The target is a helix-turn-helix domain-containing protein from Agrobacterium.

Target sequence: MMSDGSHDILGMLREIEAHYRAKGASSPQNEIADALGVNQSAVSKWLTKKVRPDRHAVKIMALYYQTTGNAVRLPLVQDRLPAEIKTLVEIARELGTDERASVVDYASSLLSKGS

Starting minibinder sequence: SRGKLMKLADITIELLEILKRKAKDKDAKEDLQALINVAKLIPNNPDLEKQRITFETIIEMIRDIAEKEGLLKIFKEYEKEMIKLIKETYSPLD

All structures and binding outcomes described here are computational predictions, and none comes from an experiment.

The first round introduces Ile53Gln + Thr54Leu into the binder's third helix, and the predicted effect on binding is strongly unfavorable. In the parent sequence, Ile53 rests against target Ala71 and Arg73, and Thr54 against target Tyr65. The variant cannot be placed reliably on the target, perhaps because glutamine weakens a nonpolar contact or leucine crowds the tyrosine.

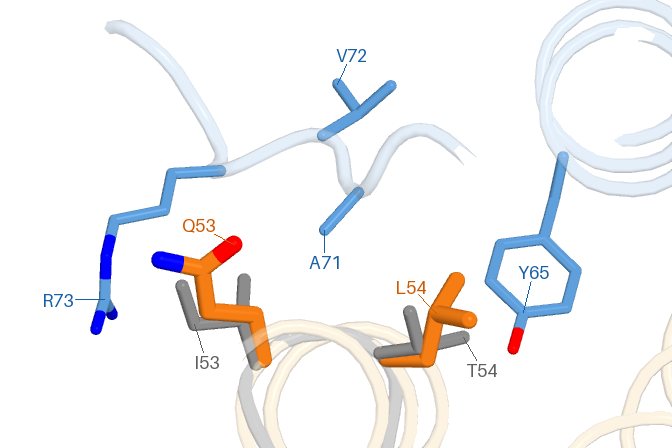
Ile53Gln + Thr54Leu overlaid on the parent pose, with old side chains gray, new ones orange, and target Tyr65, Ala71, Val72 and Arg73 blue. These views use one predicted model apiece and draw its polar contacts as dashes; the text follows the consensus of the predictions, so the two can differ.

Asn45Ile + Thr57Tyr is predicted to make the binder far inferior to the parent sequence. Binder Asn45, in a loop, hydrogen-bonds to target Tyr65 and the Gly69 backbone, while binder Thr57 bonds to the backbone of target Val72 and touches Leu74. Isoleucine has no polar group and tyrosine holds its hydroxyl much farther out, which may explain why no dependable complex emerges.

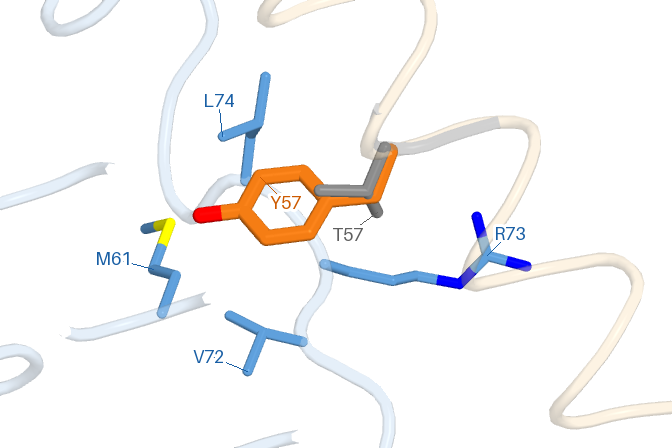
Thr57Tyr overlaid on the parent pose, beside target Met61, Val72, Arg73 and Leu74.

With Val38Arg + Met61Glu, the binder is a much weaker predicted hit, with no settled position. Binder Val38 normally meets target Ala62 and Tyr65, and binder Met61 meets target Val58, Met61 and Leu74. Both substitutions bring charge to largely nonpolar surfaces, where shedding water is presumably costly.

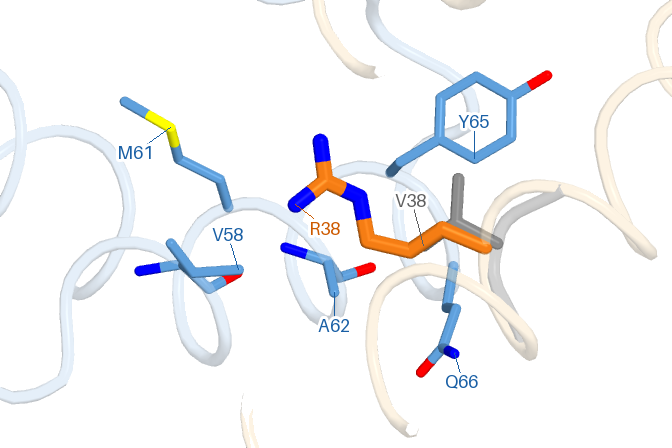
Val38Arg overlaid on the parent pose, near target Val58, Met61, Ala62 and Tyr65.

The Asp31Gly + Glu49Asp variant is expected to bind less strongly. Glycine in the binder's second helix gives up most of the contact with target Val58, and Asp49 loses a marginal approach to target Arg73. Reduced packing or a more flexible helix could account for the decline.

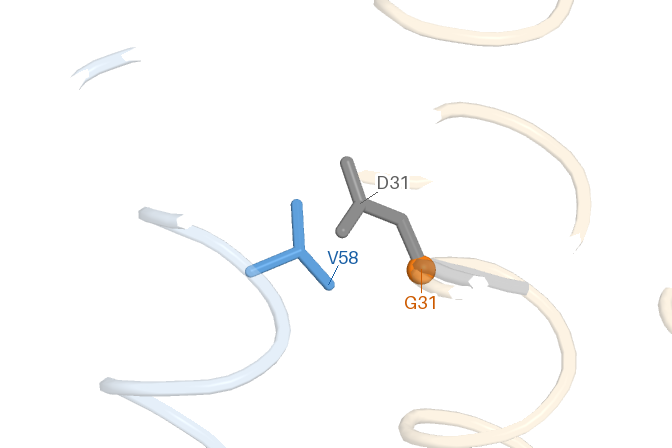
Asp31Gly beside target Val58, with the parent binder overlaid on the new pose.

After Asp27Lys + Asn45Gln, predicted affinity is roughly retained, and the parent sequence stays unchanged. Binder Lys27 trades a salt bridge with target Arg55 for a hydrogen bond to its backbone, while still lying against it. Binder Gln45 keeps the bond to target Gly69 but loses that to Tyr65, suggesting some latitude in these polar contacts.

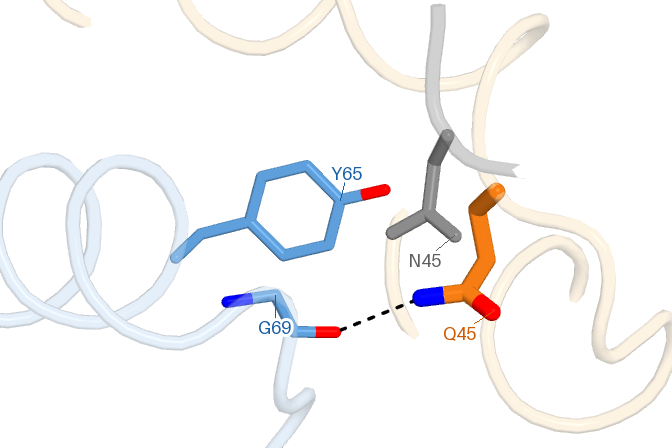
Asn45Gln with target Tyr65 and Gly69.

For Asp27Tyr + Asp31Trp, the computed effect is highly unfavorable. The aspartates that contact target Arg55 and Val58 both become aromatic, and the binding geometry becomes uncertain. Excess bulk is a plausible cause, though this round alone cannot say at which position.

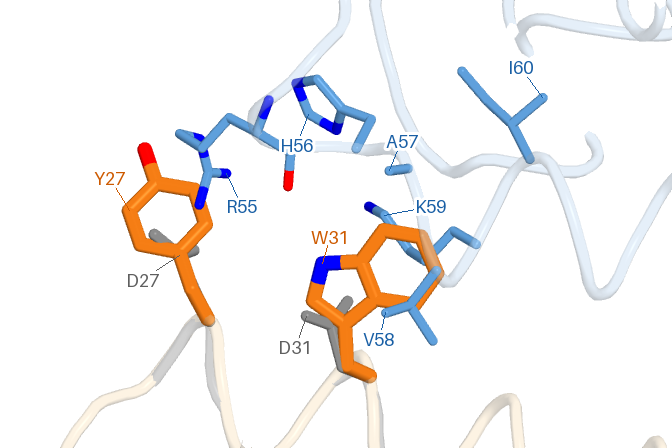
Asp27Tyr + Asp31Trp overlaid on the parent pose, along target Arg55 to Ile60.

Asp31Met + Ile53Asp leaves the binder far below the parent sequence in modelled binding, without a credible docked arrangement. Aspartate might seem a good partner for target Arg73, but it removes the hydrocarbon that Ile53 lays against that residue and Ala71. The longer methionine may also fit poorly beside target Val58.

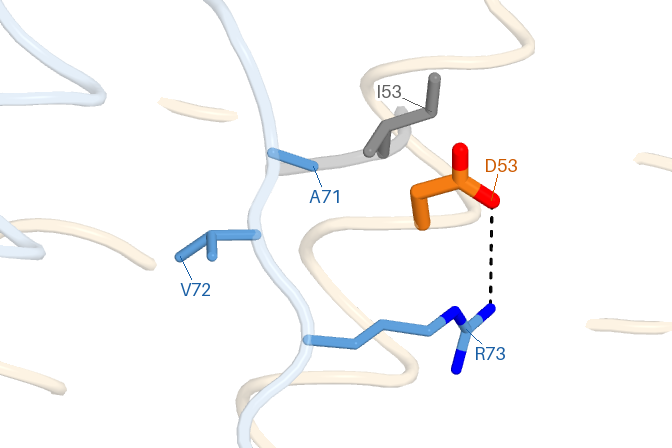
Ile53Asp with target Ala71, Val72 and Arg73.

The binder carrying Glu30Asp + Lys50Tyr is a far weaker hit in the prediction, and its placement is unresolved. Shortening binder Glu30 could strain its salt bridge with target Lys59. Binder Lys50, which hydrogen-bonds to target Asn70 and touches Ala71, becomes a ring that this target loop may not accommodate.

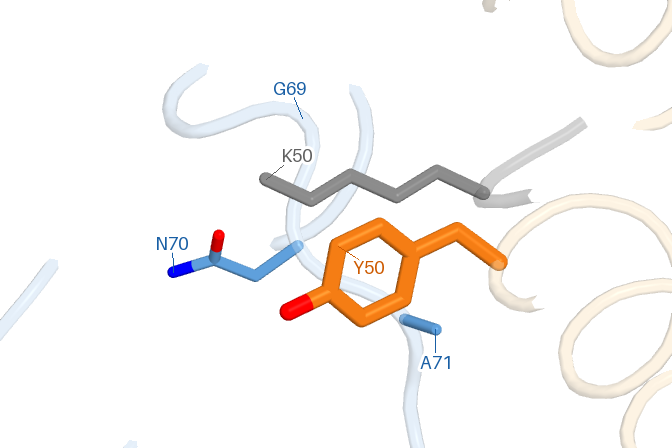
Lys50Tyr with target Gly69, Asn70 and Ala71.

The Asp27Tyr + Lys50Val variant is predicted to bind more strongly and becomes the parent sequence. Binder Tyr27 lies against target Arg55, with a hydrogen bond replacing the salt bridge. Binder Val50 gives up the bond to target Asn70 but still touches Ala71, a natural partner for a small nonpolar group, and binder Thr57 gains packing against target Val72. Neither substitution can take sole credit, but the tolerance of Tyr27 points to Trp31 as the likelier liability in their earlier pairing.

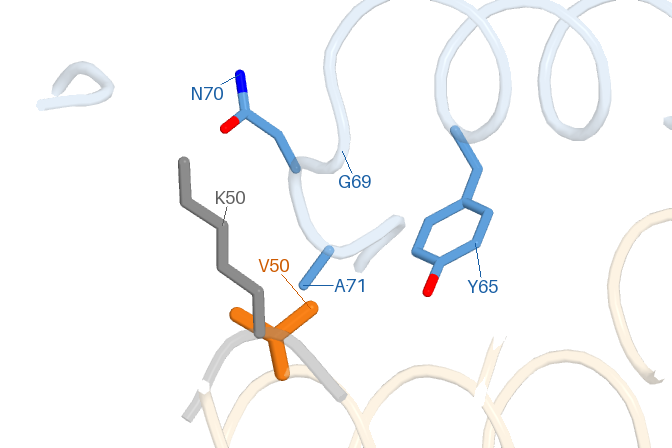
Lys50Val with target Tyr65, Gly69, Asn70 and Ala71.

With Tyr27Gln + Leu35Lys, computed affinity falls sharply from that of the new parent sequence, and no reliable complex is found. The ring against target Arg55 is removed, and a charge replaces the leucine that covers target Val58. Since position 27 has accepted quite different residues, Lys35 is the more suspect change.

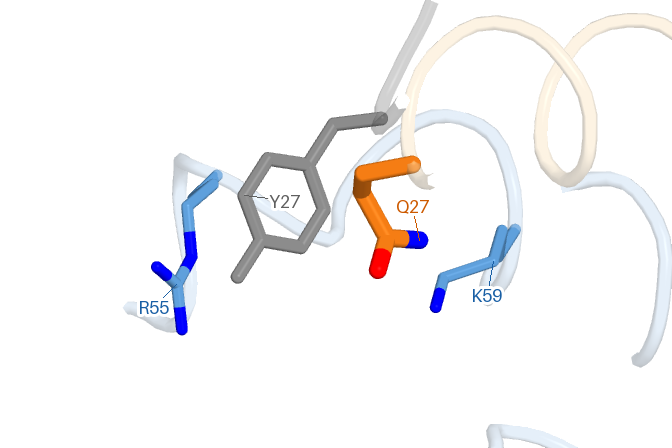
Tyr27Gln overlaid on the parent pose, near target Arg55 and Lys59.

Glu30Arg + Thr54Val has a severely unfavorable predicted effect, leaving the binder's orientation in doubt. Arginine puts a positive charge where glutamate pairs with target Lys59, so repulsion is plausible. Valine preserves the shape of threonine beside target Tyr65 but lacks its hydroxyl, which may also matter.

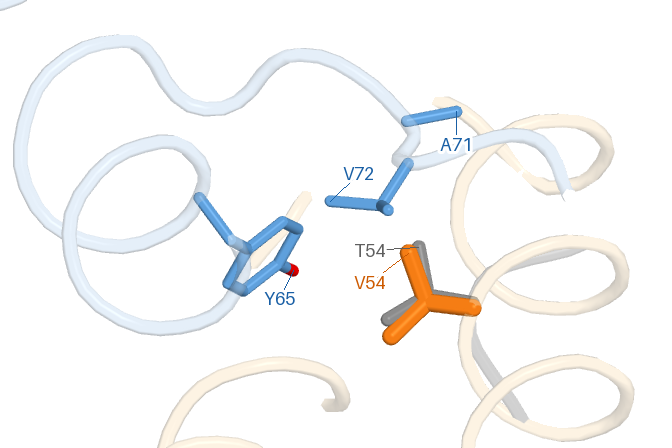
Thr54Val overlaid on the parent pose, near target Tyr65, Ala71 and Val72.

Asn37Thr + Ile53Leu is expected to make the binder inferior to the parent sequence. Binder position 37 only grazes target Gln66 in either form, whereas Leu53 keeps the contact with target Ala71 and loses that with Arg73. The branching of isoleucine thus appears to matter in addition to its nonpolar character.

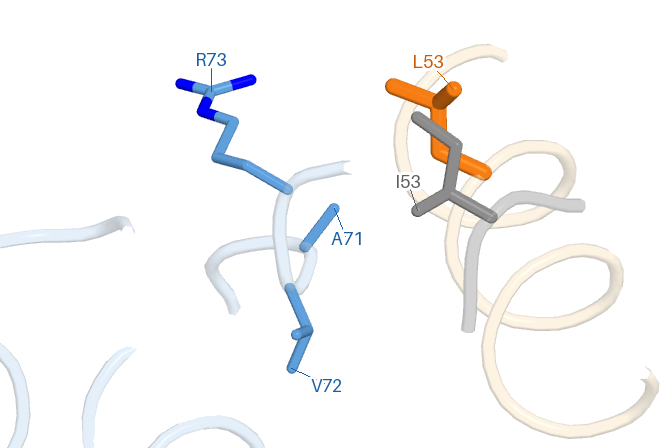
Ile53Leu with target Ala71, Val72 and Arg73.

Ala34Val + Thr54Ile yields a much weaker modelled hit, and the binder shifts on the target. Its position 34 moves from target Lys59 to Val58, and its position 54 from target Tyr65 to Met61 and Ala71. Binder Thr57 loses its hydrogen bond and packing with target Val72, and binder Glu60 leaves target Leu74. The larger side chains seem to push the helices out of register with the site.

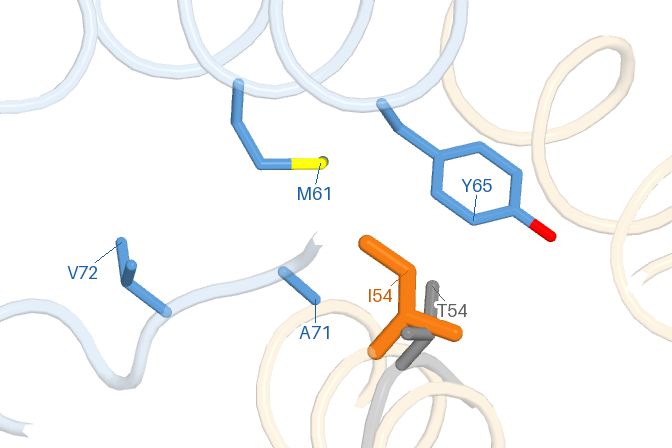
Thr54Ile with target Met61, Tyr65, Ala71 and Val72.

The Val38Gly + Ile53Asn variant is predicted to bind far less strongly and adopts no trustworthy pose. Glycine removes the side chain facing target Ala62 and Tyr65, while asparagine makes the one facing target Ala71 and Arg73 polar. Both contacting helices probably lose nonpolar support at once.

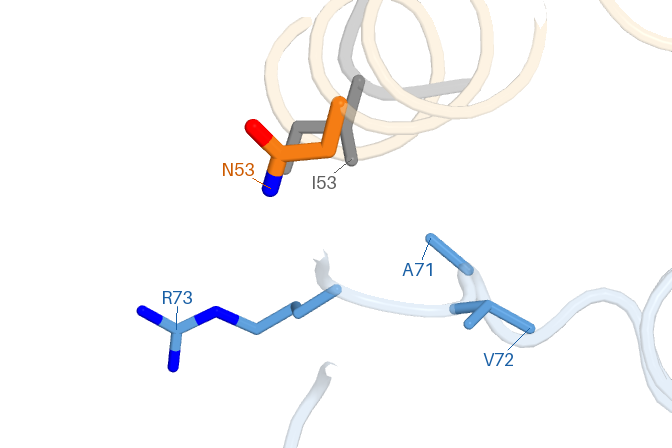
Ile53Asn with target Ala71, Val72 and Arg73.

After Ala34Asp + Glu49Lys, expected affinity is greatly diminished. Binder Asp34 forms a salt bridge with target Lys59, and position 49 has no persistent contact before or after. Elsewhere, binder Ile42 and Glu60 lose their packing against target Tyr65 and Leu74, respectively. The new charge pair apparently fails to compensate, although the contacts do not fully explain so large a decline.

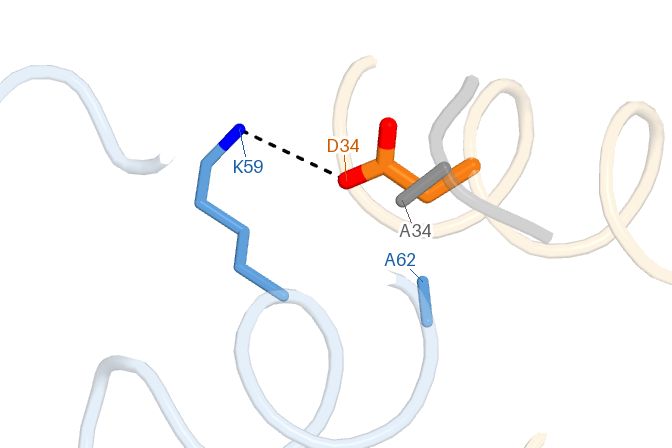
Ala34Asp with target Lys59 and Ala62.

For Val50Glu + Thr57Glu, the modelled effect is strongly unfavorable. Binder Glu50 adds a salt bridge with target Arg73 and a hydrogen bond to the Ala71 backbone. Binder Glu57, however, loses both the backbone bond and the packing with target Val72, keeping only Leu74, from which binder Glu60 withdraws. The close fit of threonine may be worth more than the added polar contacts.

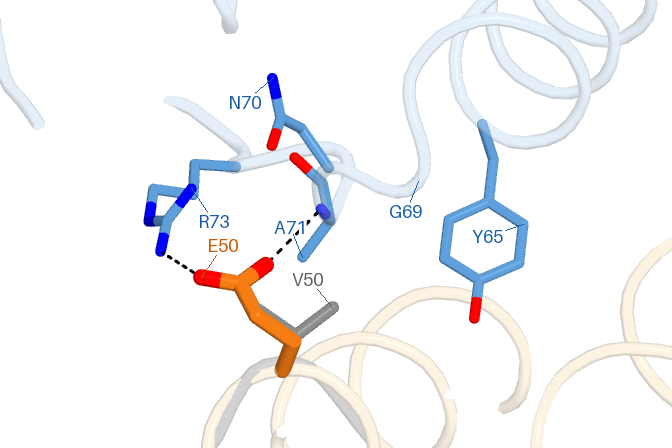
Val50Glu with target Tyr65, Asn70, Ala71 and Arg73.

Val38Trp + Met61Leu makes the binder superior to the parent sequence in predicted binding, and both substitutions are kept. Binder Trp38 retains target Ala62 and Tyr65 and also reaches Met61 and Val72. Binder Leu61 stays against target Met61 while exchanging Val58 for Leu74. Binder Val50 now touches target Tyr65 as Ile42 leaves it, and binder Thr57 loses its packing against target Val72 but keeps the hydrogen bond. Given the results with charged residues at both positions and glycine at 38, fuller nonpolar coverage is a reasonable explanation, though the two contributions cannot be separated.

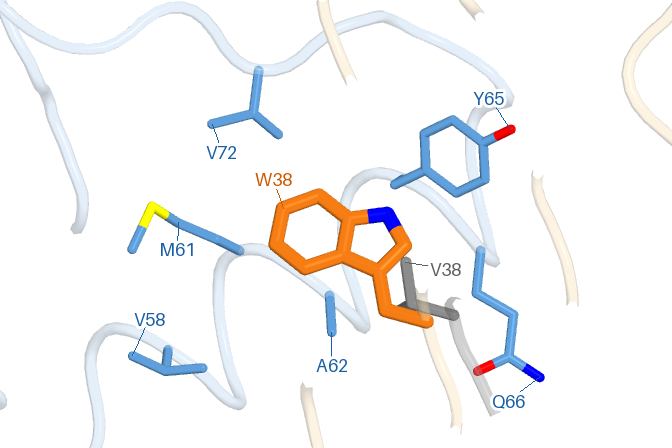
Val38Trp with target Met61, Ala62, Tyr65 and Val72.

The best design overall carries Asp27Tyr + Val38Trp + Lys50Val + Met61Leu. It is predicted to bind far better than the starting minibinder, with a confidently modelled interface.

Final sequence: SRGKLMKLADITIELLEILKRKAKDKYAKEDLQALINWAKLIPNNPDLEVQRITFETIIELIRDIAEKEGLLKIFKEYEKEMIKLIKETYSPLD

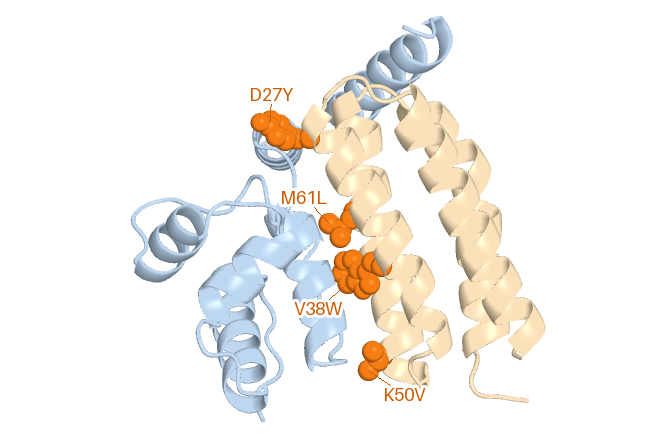
The final complex, with the target pale blue, the binder pale orange, and side chains that differ from the start as orange spheres.

The predictions favor a binder whose second and third helices present a nonpolar center to this target. That center has a large aromatic residue at 38 against target Met61, Ala62, Tyr65 and Val72, leucine at 35 against target Val58, and leucine at 61 against target Met61 and Leu74. Toward the target loop, they favor compact, branched binder residues: Val50, Ile53, Thr54 and Thr57, the last hydrogen-bonded to the backbone of target Val72. Polar contacts surround the center, joining binder Tyr27 to target Arg55, binder Glu30 to target Lys59, binder Asn45 to target Tyr65 and Gly69, and binder Glu60 and Asp64 to target Arg80.

Because every substitution comes paired with another, the features to avoid remain inferences. The predictions disfavor variants with charge at binder positions 35, 38 or 61, polar residues at 53, added bulk at 34, 54 or 57, or replacements for Glu30 and Asp31. They also suggest that an extra salt bridge is a poor trade when existing packing or a backbone hydrogen bond is lost with it.